Biochemist: The target is the hydrogenase maturation nickel metallochaperone HypA from the Patescibacteria group.

Target sequence: MHDLHLADKIIKQILEFGRQNNLQKIKSAYIKIGDIFEHGETISPENLQFNLIILSKATLAEGAKYEVEKMDNLGEYEIVEIEG

Starting nanobody: QVQLVESGGGSVQAGGSLRLSCAASGQTSSINSVGWFRQAPGKEREGVAALMIPFRLRYYADSVKGRFTVSLDNAKNTVYLQMNSLKPEDTALYYCAAHTGDNLPGLNEELYDYWGQGTQVTVSA

Modelled complex:
Amino acid sequence: MHDLHLADKIIKQILEFGRQNNLQKIKSAYIKIGDIFEHGETISPENLQFNLIILSKATLAEGAKYEVEKMDNLGEYEIVEIEG
Amino acid sequence: QVQLVESGGGSVQAGGSLRLSCAASGQTSSINSVGWFRQAPGKEREGVAALMIPFRLRYYADSVKGRFTVSLDNAKNTVYLQMNSLKPEDTALYYCAAHTGDNLPGLNEELYDYWGQGTQVTVSA
Repeated sequence: MHDLHLADKIIKQILEFGRQNNLQKIKSAYIKIGDIFEHGETISPENLQFNLIILSKATLAEGAKYEVEKMDNLGEYEIVEIEG
Repeated sequence: QVQLVESGGGSVQAGGSLRLSCAASGQTSSINSVGWFRQAPGKEREGVAALMIPFRLRYYADSVKGRFTVSLDNAKNTVYLQMNSLKPEDTALYYCAAHTGDNLPGLNEELYDYWGQGTQVTVSA
């Protein structure tokens, strides 16, 4: 089983943003991910997208579309845009 | 203590562009978010655009998406609002505001701690 640590961190930030901005639903989020390692492997954009979808169930972000793009940064990520 | 000074306001014809600046001074390293707000005569102040700096998260009101862009120049401690394709409805007093806490305030003005004096934008038909 893969570690969901990064996806869990990101979904919590997205949900907190939605709450603080009184959004009824998170429709989409656009994320850029650099070279971040879990269990000796870099986290792929596809794996992060999949984990975000799973963690979004039964939350404000259920059914949200996630776009994840690779960037040339070590150990960093950005939540570039949230739509809701 | 943080101080914010807006500049770049003025008059322009519809379809034109303006760039507003929000220069920060004081304890600027404590600023985690900057938001732009506007108030037209007889209306409540409304959020326009925000930049949550640690995650480079940008958020826009629906009325300005695709026309306005918020950006940061770290070297000058200045946040910009590029306003393109301006409409008469964009006429307002524009304020920048800063949040120094850990929240992601977006366009929720109640979470912003420091405010500038405002700069007038007037868009004529």

Structural biologist: Every structure and binding outcome here comes from a computer prediction, not from a measurement.

Biochemist: Numbering sequentially along each chain, what does L57→Q do in the nanobody's CDR2?

Structural biologist: The starting design has no reliable binding pose, so L57 has no assignable partners. The mutant ranks lower. It also lacks a dependable pose, so contacts cannot explain the drop, and we keep the starting design.

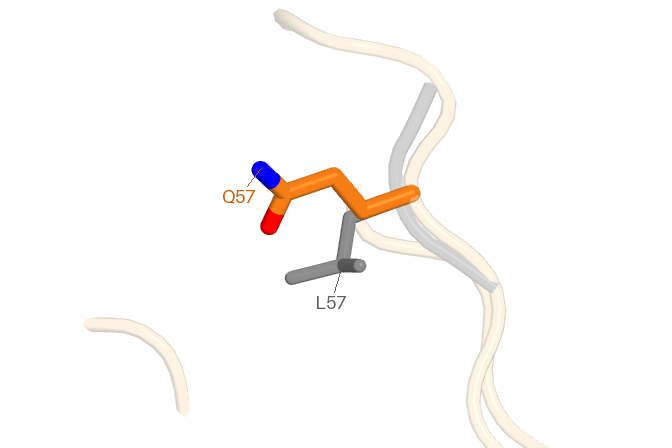
L57→Q, with the old binder overlaid on the new pose and no target residue near enough to draw; close-ups show old side chains in gray, new ones in orange and target residues in blue. Only one of the repeated predictions is pictured each time, with dashes for its possible hydrogen bonds; some don't hold up in repeat predictions, and the text doesn't count them.

Biochemist: What about F55→M in CDR2 with L104→F in CDR3?

Structural biologist: Neither old residue has contacts we can trust. The pair leaves the ranking essentially unchanged and the placement still uncertain, so it is set aside.

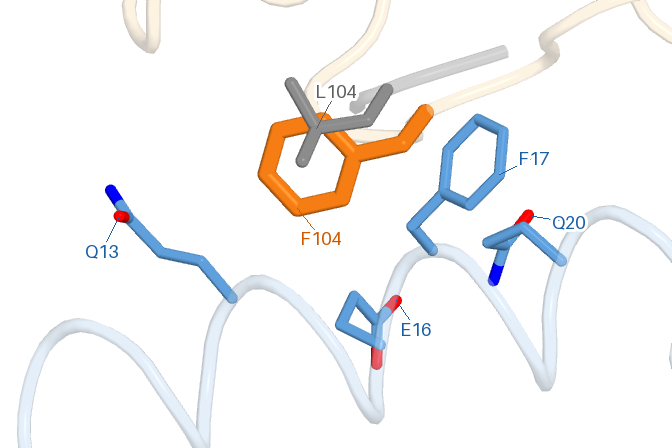
L104→F with target residues Q13, E16, F17 and Q20.

Biochemist: And F55→L alone?

Structural biologist: Again, the phenylalanine has no defined partners. This mutant is predicted to bind far more tightly and becomes the current lead. A credible pose emerges, with L55 resting against target Y77 and I79 and forming a backbone-to-backbone hydrogen bond with I79. A compact, branched side chain may let CDR2 approach that target strand more closely than a ring does.

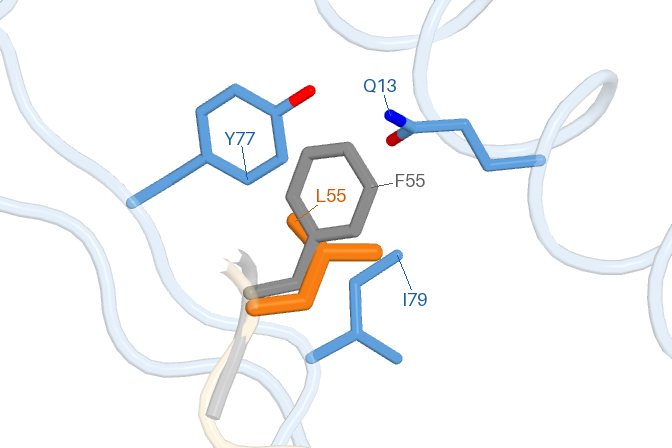
F55→L with target residues Q13, Y77 and I79.

Biochemist: How do M52→I and R58→H fare together in CDR2?

Structural biologist: M52 only grazes target F17, and R58 brushes target V80 and E81. The pair is computed to be favorable and joins the current lead. I52 packs against F17, while H58 bonds to V80, backbone to backbone. Nanobody L104 gains packing on target E16, though L55 leaves target Y77. Better hydrophobic fit and strand pairing could both help, but neither mutation can take the credit alone.

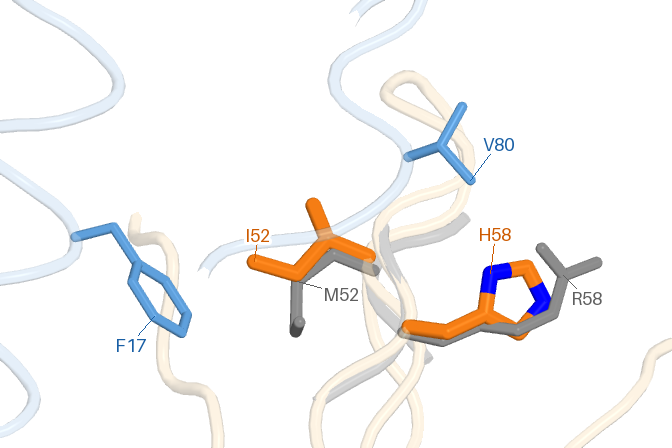
R58→H and M52→I with target residues F17 and V80.

Biochemist: What happens with L57→F?

Structural biologist: In the current lead, L57 nestles against target F17, I79, E81 and I82, where a helix meets a strand. The mutation is predicted to be severely damaging. The pose becomes unreliable, perhaps because a broad, rigid ring fits that space poorly. Leucine stays.

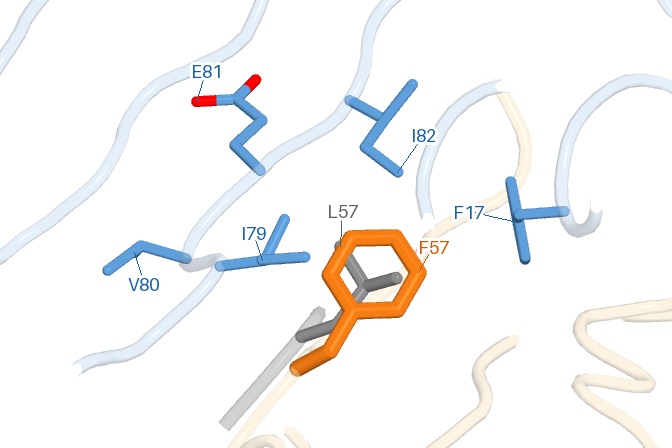
L57→F with target residues F17, I79, V80, E81 and I82.

Biochemist: Over in CDR3, what does G106→F do?

Structural biologist: The glycine lightly contacts target F17 and N21. This mutant ranks far lower, with no trustworthy pose, and is dropped. The loop may lack room for a large side chain, or need backbone angles that glycine adopts most easily.

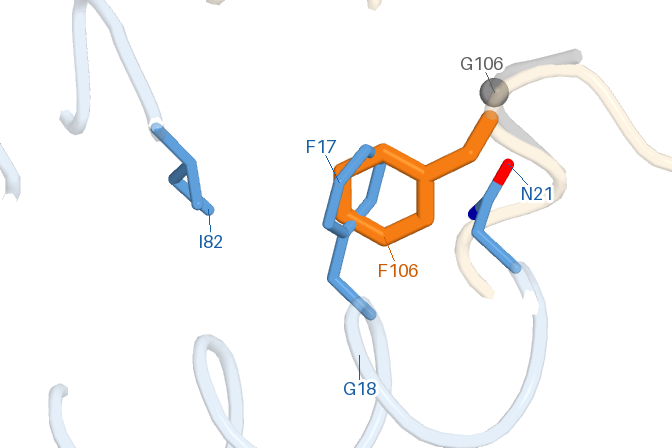
G106→F, overlaid on the earlier design's pose, with target residues F17, G18, N21 and I82.

Biochemist: How about N108→Y in the same loop?

Structural biologist: N108 hydrogen-bonds to the backbone of target Q20. The mutant is predicted to bind much more weakly, so asparagine stays. Tyrosine loses that bond and only skims target Q20, N21 and N22. Nanobody L55 shifts from target I79 to Q13, L57 leaves target E81, and N103 loses its hydrogen bond to Q20, although H58 gains one to the target's V80 backbone. The short amide probably helps seat the loop at the helix end.

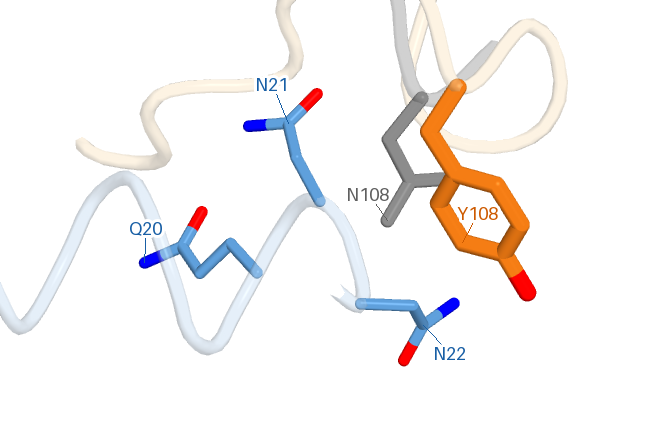
N108→Y with target residues Q20, N21 and N22.

Biochemist: What if G106→L is combined with N108→G?

Structural biologist: G106 lies beside target F17 and N21, and N108 bonds to the target's Q20 backbone. The combination is computed to be strongly unfavorable and is discarded. No dependable pose remains. Crowding at 106, loss of the amide at 108, or both could be responsible.

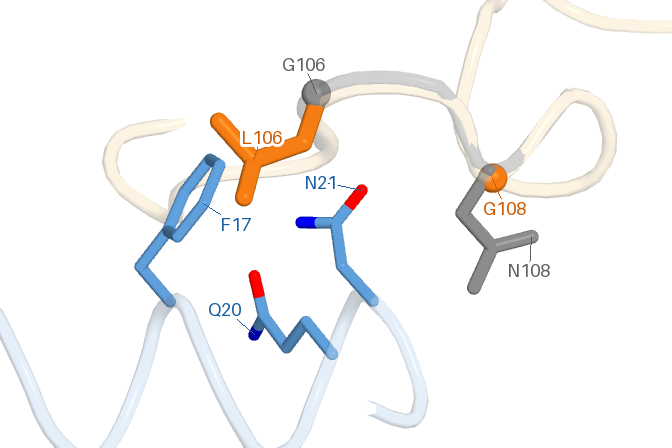
G106→L and N108→G, overlaid on the earlier design's pose, with target residues F17, Q20 and N21.

Biochemist: Back in CDR2, what about L57→S?

Structural biologist: That replaces the leucine lying against target F17, I79, E81 and I82. The mutant ranks far below the current lead and has no convincing pose, so we keep leucine. Serine is probably too small and polar to cover this largely hydrophobic patch.

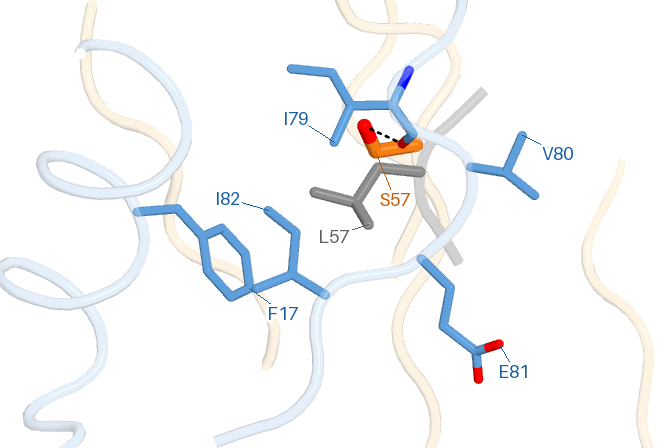
L57→S with target residues F17, I79, V80, E81 and I82.

Biochemist: And L107→Y in CDR3?

Structural biologist: L107 hydrogen-bonds through its backbone to target N21. The change is predicted to be very damaging and is not kept. Yet that bond survives, and nanobody framework residue K65 gains a salt bridge to target E81. The contacts don't explain this result.

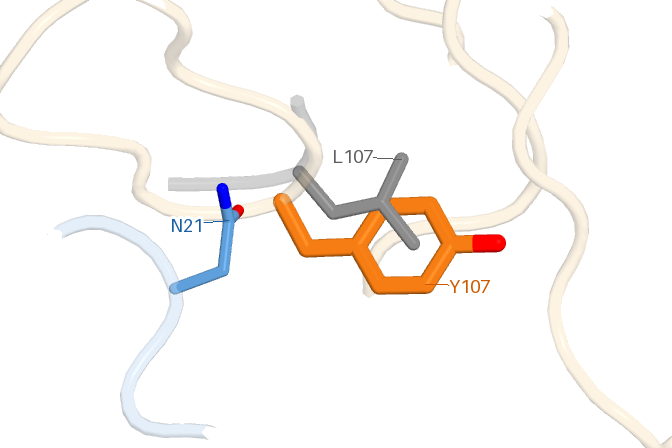
L107→Y with target residue N21.

Biochemist: What comes of P54→L with R56→M in CDR2?

Structural biologist: P54 has a glancing contact with target Y77, while R56 packs against target E78 and forms a salt bridge with it. The pair is predicted to be tolerated, with no real gain, so the current lead stands. L54 has no persistent partner, and M56 keeps the packing without the charge. That suggests the salt bridge is dispensable, at least in this combination.

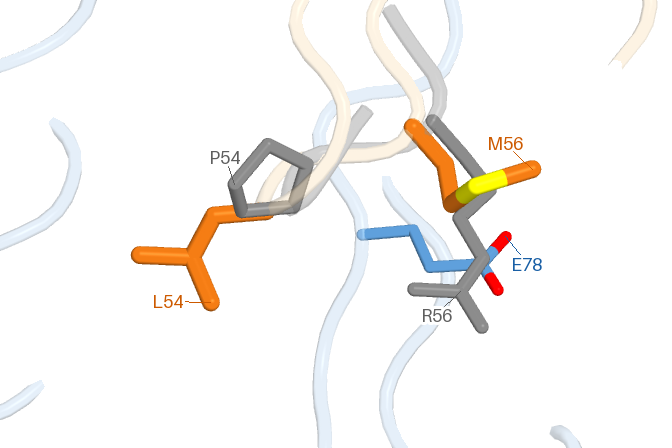
R56→M and P54→L with target residue E78.

Biochemist: How does L57→N do alongside L107→Y?

Structural biologist: L57 covers target F17, I79, E81 and I82, and L107's backbone bonds to target N21. This mutant is predicted to bind far more weakly, has no reliable pose, and is set aside. Asparagine likely suits the hydrophobic patch poorly, but L107→Y is already unfavorable alone, so the blame cannot be divided.

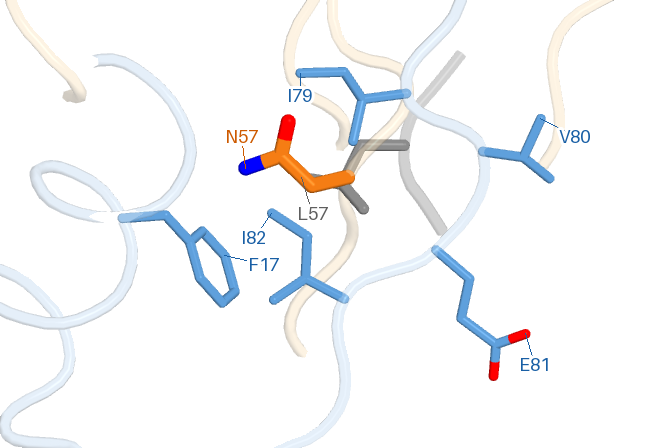
L57→N with target residues F17, I79, V80, E81 and I82.

Biochemist: What about P105→A with L107→F in CDR3?

Structural biologist: Both old residues make backbone hydrogen bonds to target N21. The mutant ranks higher and becomes the current lead. F107 keeps its bond, whereas A105 only brushes target F17 and N21. Nanobody L55 gains packing on target Q13 as L104 gives it up, and H58 and Y59 gain hydrogen bonds to the backbones of target V80 and G84, respectively.

Removing proline's constraint may let the loops settle differently, but the mutations aren't tested separately. Given the tyrosine result, either the missing hydroxyl or the neighboring alanine could make a ring acceptable at 107.

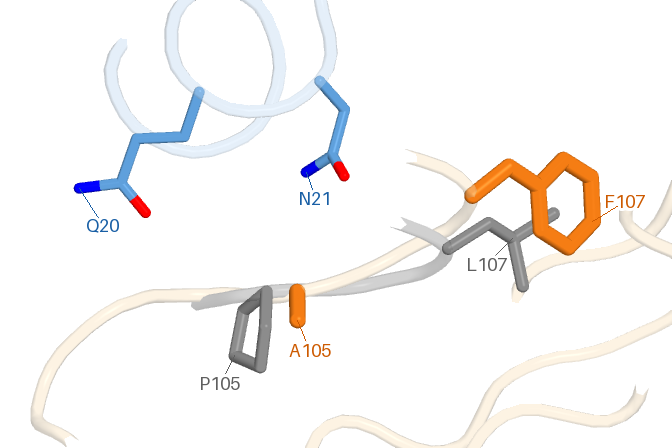
P105→A and L107→F with target residues Q20 and N21.

Biochemist: On that background, what do L57→F and N103→T do?

Structural biologist: L57 still sits against target F17, I79, E81 and I82, while N103 in CDR3 rests on target Q20. The pair is computed to be highly unfavorable and is dropped. The pose becomes uncertain, as with L57→F alone, so we learn little about threonine at 103.

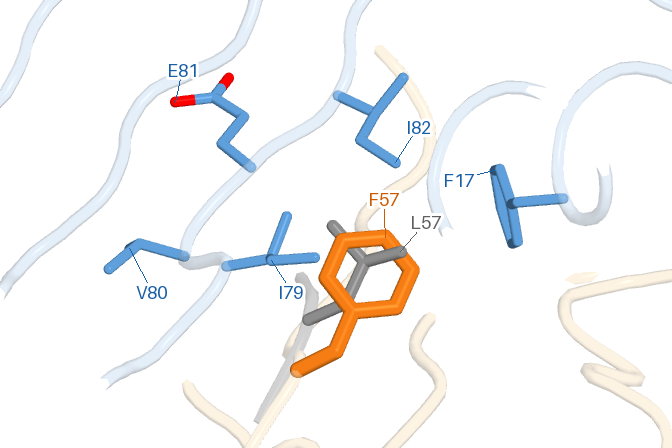
L57→F with target residues F17, I79, V80, E81 and I82.

Biochemist: And L57→F with L104→M?

Structural biologist: L57 has those same partners. L104 packs against target E16 and F17, and its backbone hydrogen-bonds to target Q20 and N21. The mutant ranks much lower, leaving the current lead in place.

Here a pose persists. M104 keeps leucine's contacts and adds target Q13. F57 retains target F17, E81 and I82 but loses I79. Nanobody L55 also loses both its packing and its backbone bond to I79, and R56 stops packing on target E78. The ring may be prying CDR2 away from the strand.

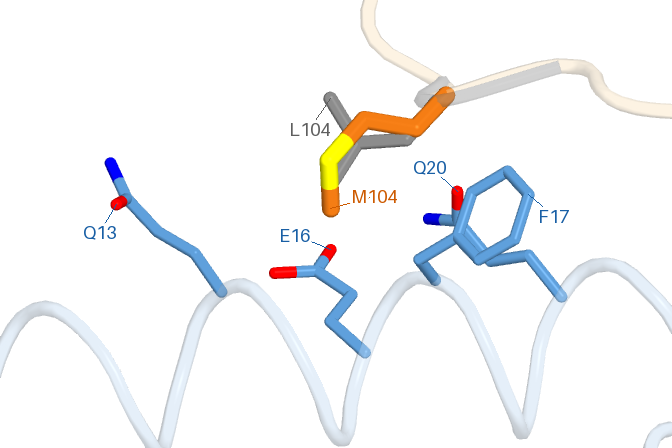
L104→M with target residues Q13, E16, F17 and Q20.

Biochemist: What happens when I52→Y accompanies L57→F?

Structural biologist: I52 and L57 both press on target F17, with L57 also reaching target I79, E81 and I82. The combination is predicted to be severely damaging and is not adopted. No credible pose results. The added rings might crowd F17, though L57→F alone could account for the loss.

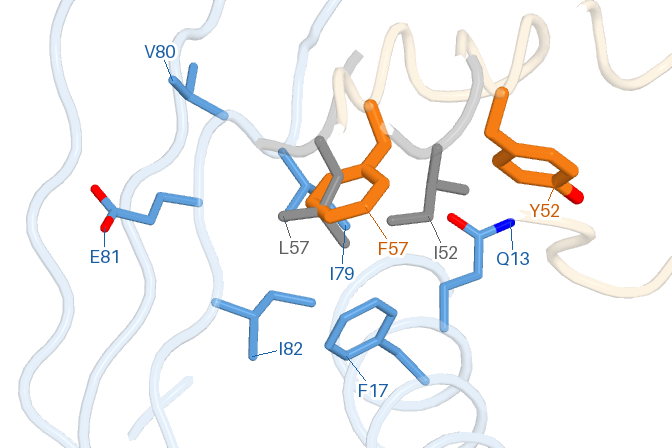
L57→F and I52→Y with target residues Q13, F17, I79, V80, E81 and I82.

Biochemist: What does L104→M do by itself?

Structural biologist: L104 lies against target E16 and F17, with backbone bonds to target Q20 and N21. The mutant ranks about level with the current lead, so leucine stays. Methionine preserves those contacts and reaches target Q13, suggesting that either aliphatic side chain fits. It also points to L57→F as the source of the loss when these mutations are paired.

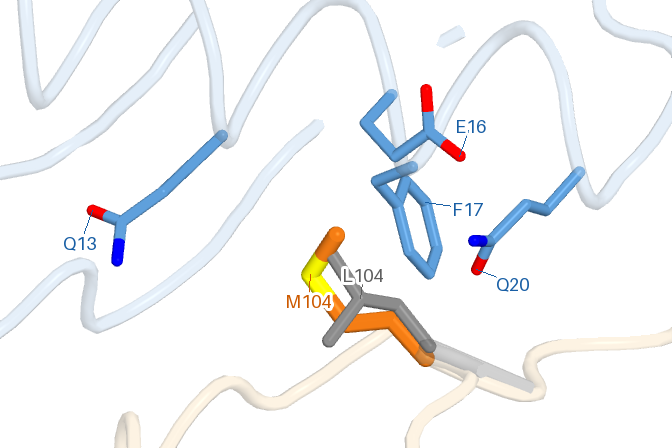
L104→M with target residues Q13, E16, F17 and Q20.

Biochemist: Which design is best overall?

Structural biologist: The one carrying M52→I, F55→L, R58→H, P105→A and L107→F. It ranks far higher than the start and has a confidently predicted interface.

Final nanobody: QVQLVESGGGSVQAGGSLRLSCAASGQTSSINSVGWFRQAPGKEREGVAALIIPLRLHYYADSVKGRFTVSLDNAKNTVYLQMNSLKPEDTALYYCAAHTGDNLAGFNEELYDYWGQGTQVTVSA

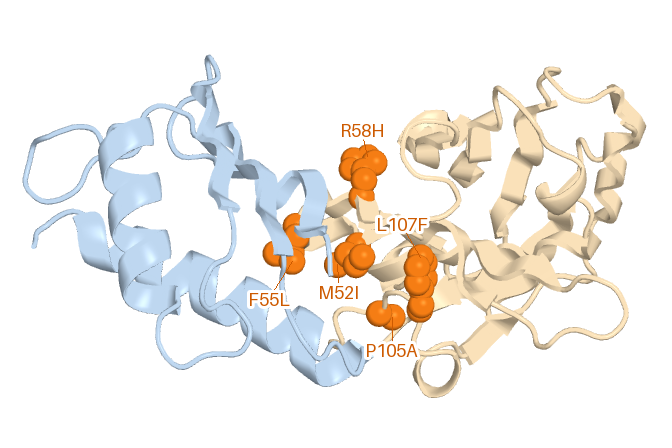
The whole final complex, with the target in pale blue, the binder in pale orange and side chains that differ from the start as orange spheres.

Biochemist: So what does this target want from a binder?

Structural biologist: The predictions favor hydrophobic cover around target F17, I79 and I82, supplied by nanobody I52, L55, L57 and Y59. Leucine at 55 brings the clearest gain, and leucine at 57 outranks every replacement tried, aromatic or polar. Beside that patch, the backbones of nanobody L55 and H58 pair with target I79 and V80.

At the target's helix end, the predictions favor a CDR3 that hydrogen-bonds to Q20 and N21, largely through its backbone. That loop does best with leucine or methionine at 104, glycine at 106, asparagine at 108, and the A105 and F107 pair. Nanobody R56 forms salt bridges with target E76 and E78, and K65 with target E81 and E83, although the charge at 56 appears optional.

The predictions argue against rings or polar side chains at nanobody position 57, bulk at 106, and tyrosine at 107 or 108.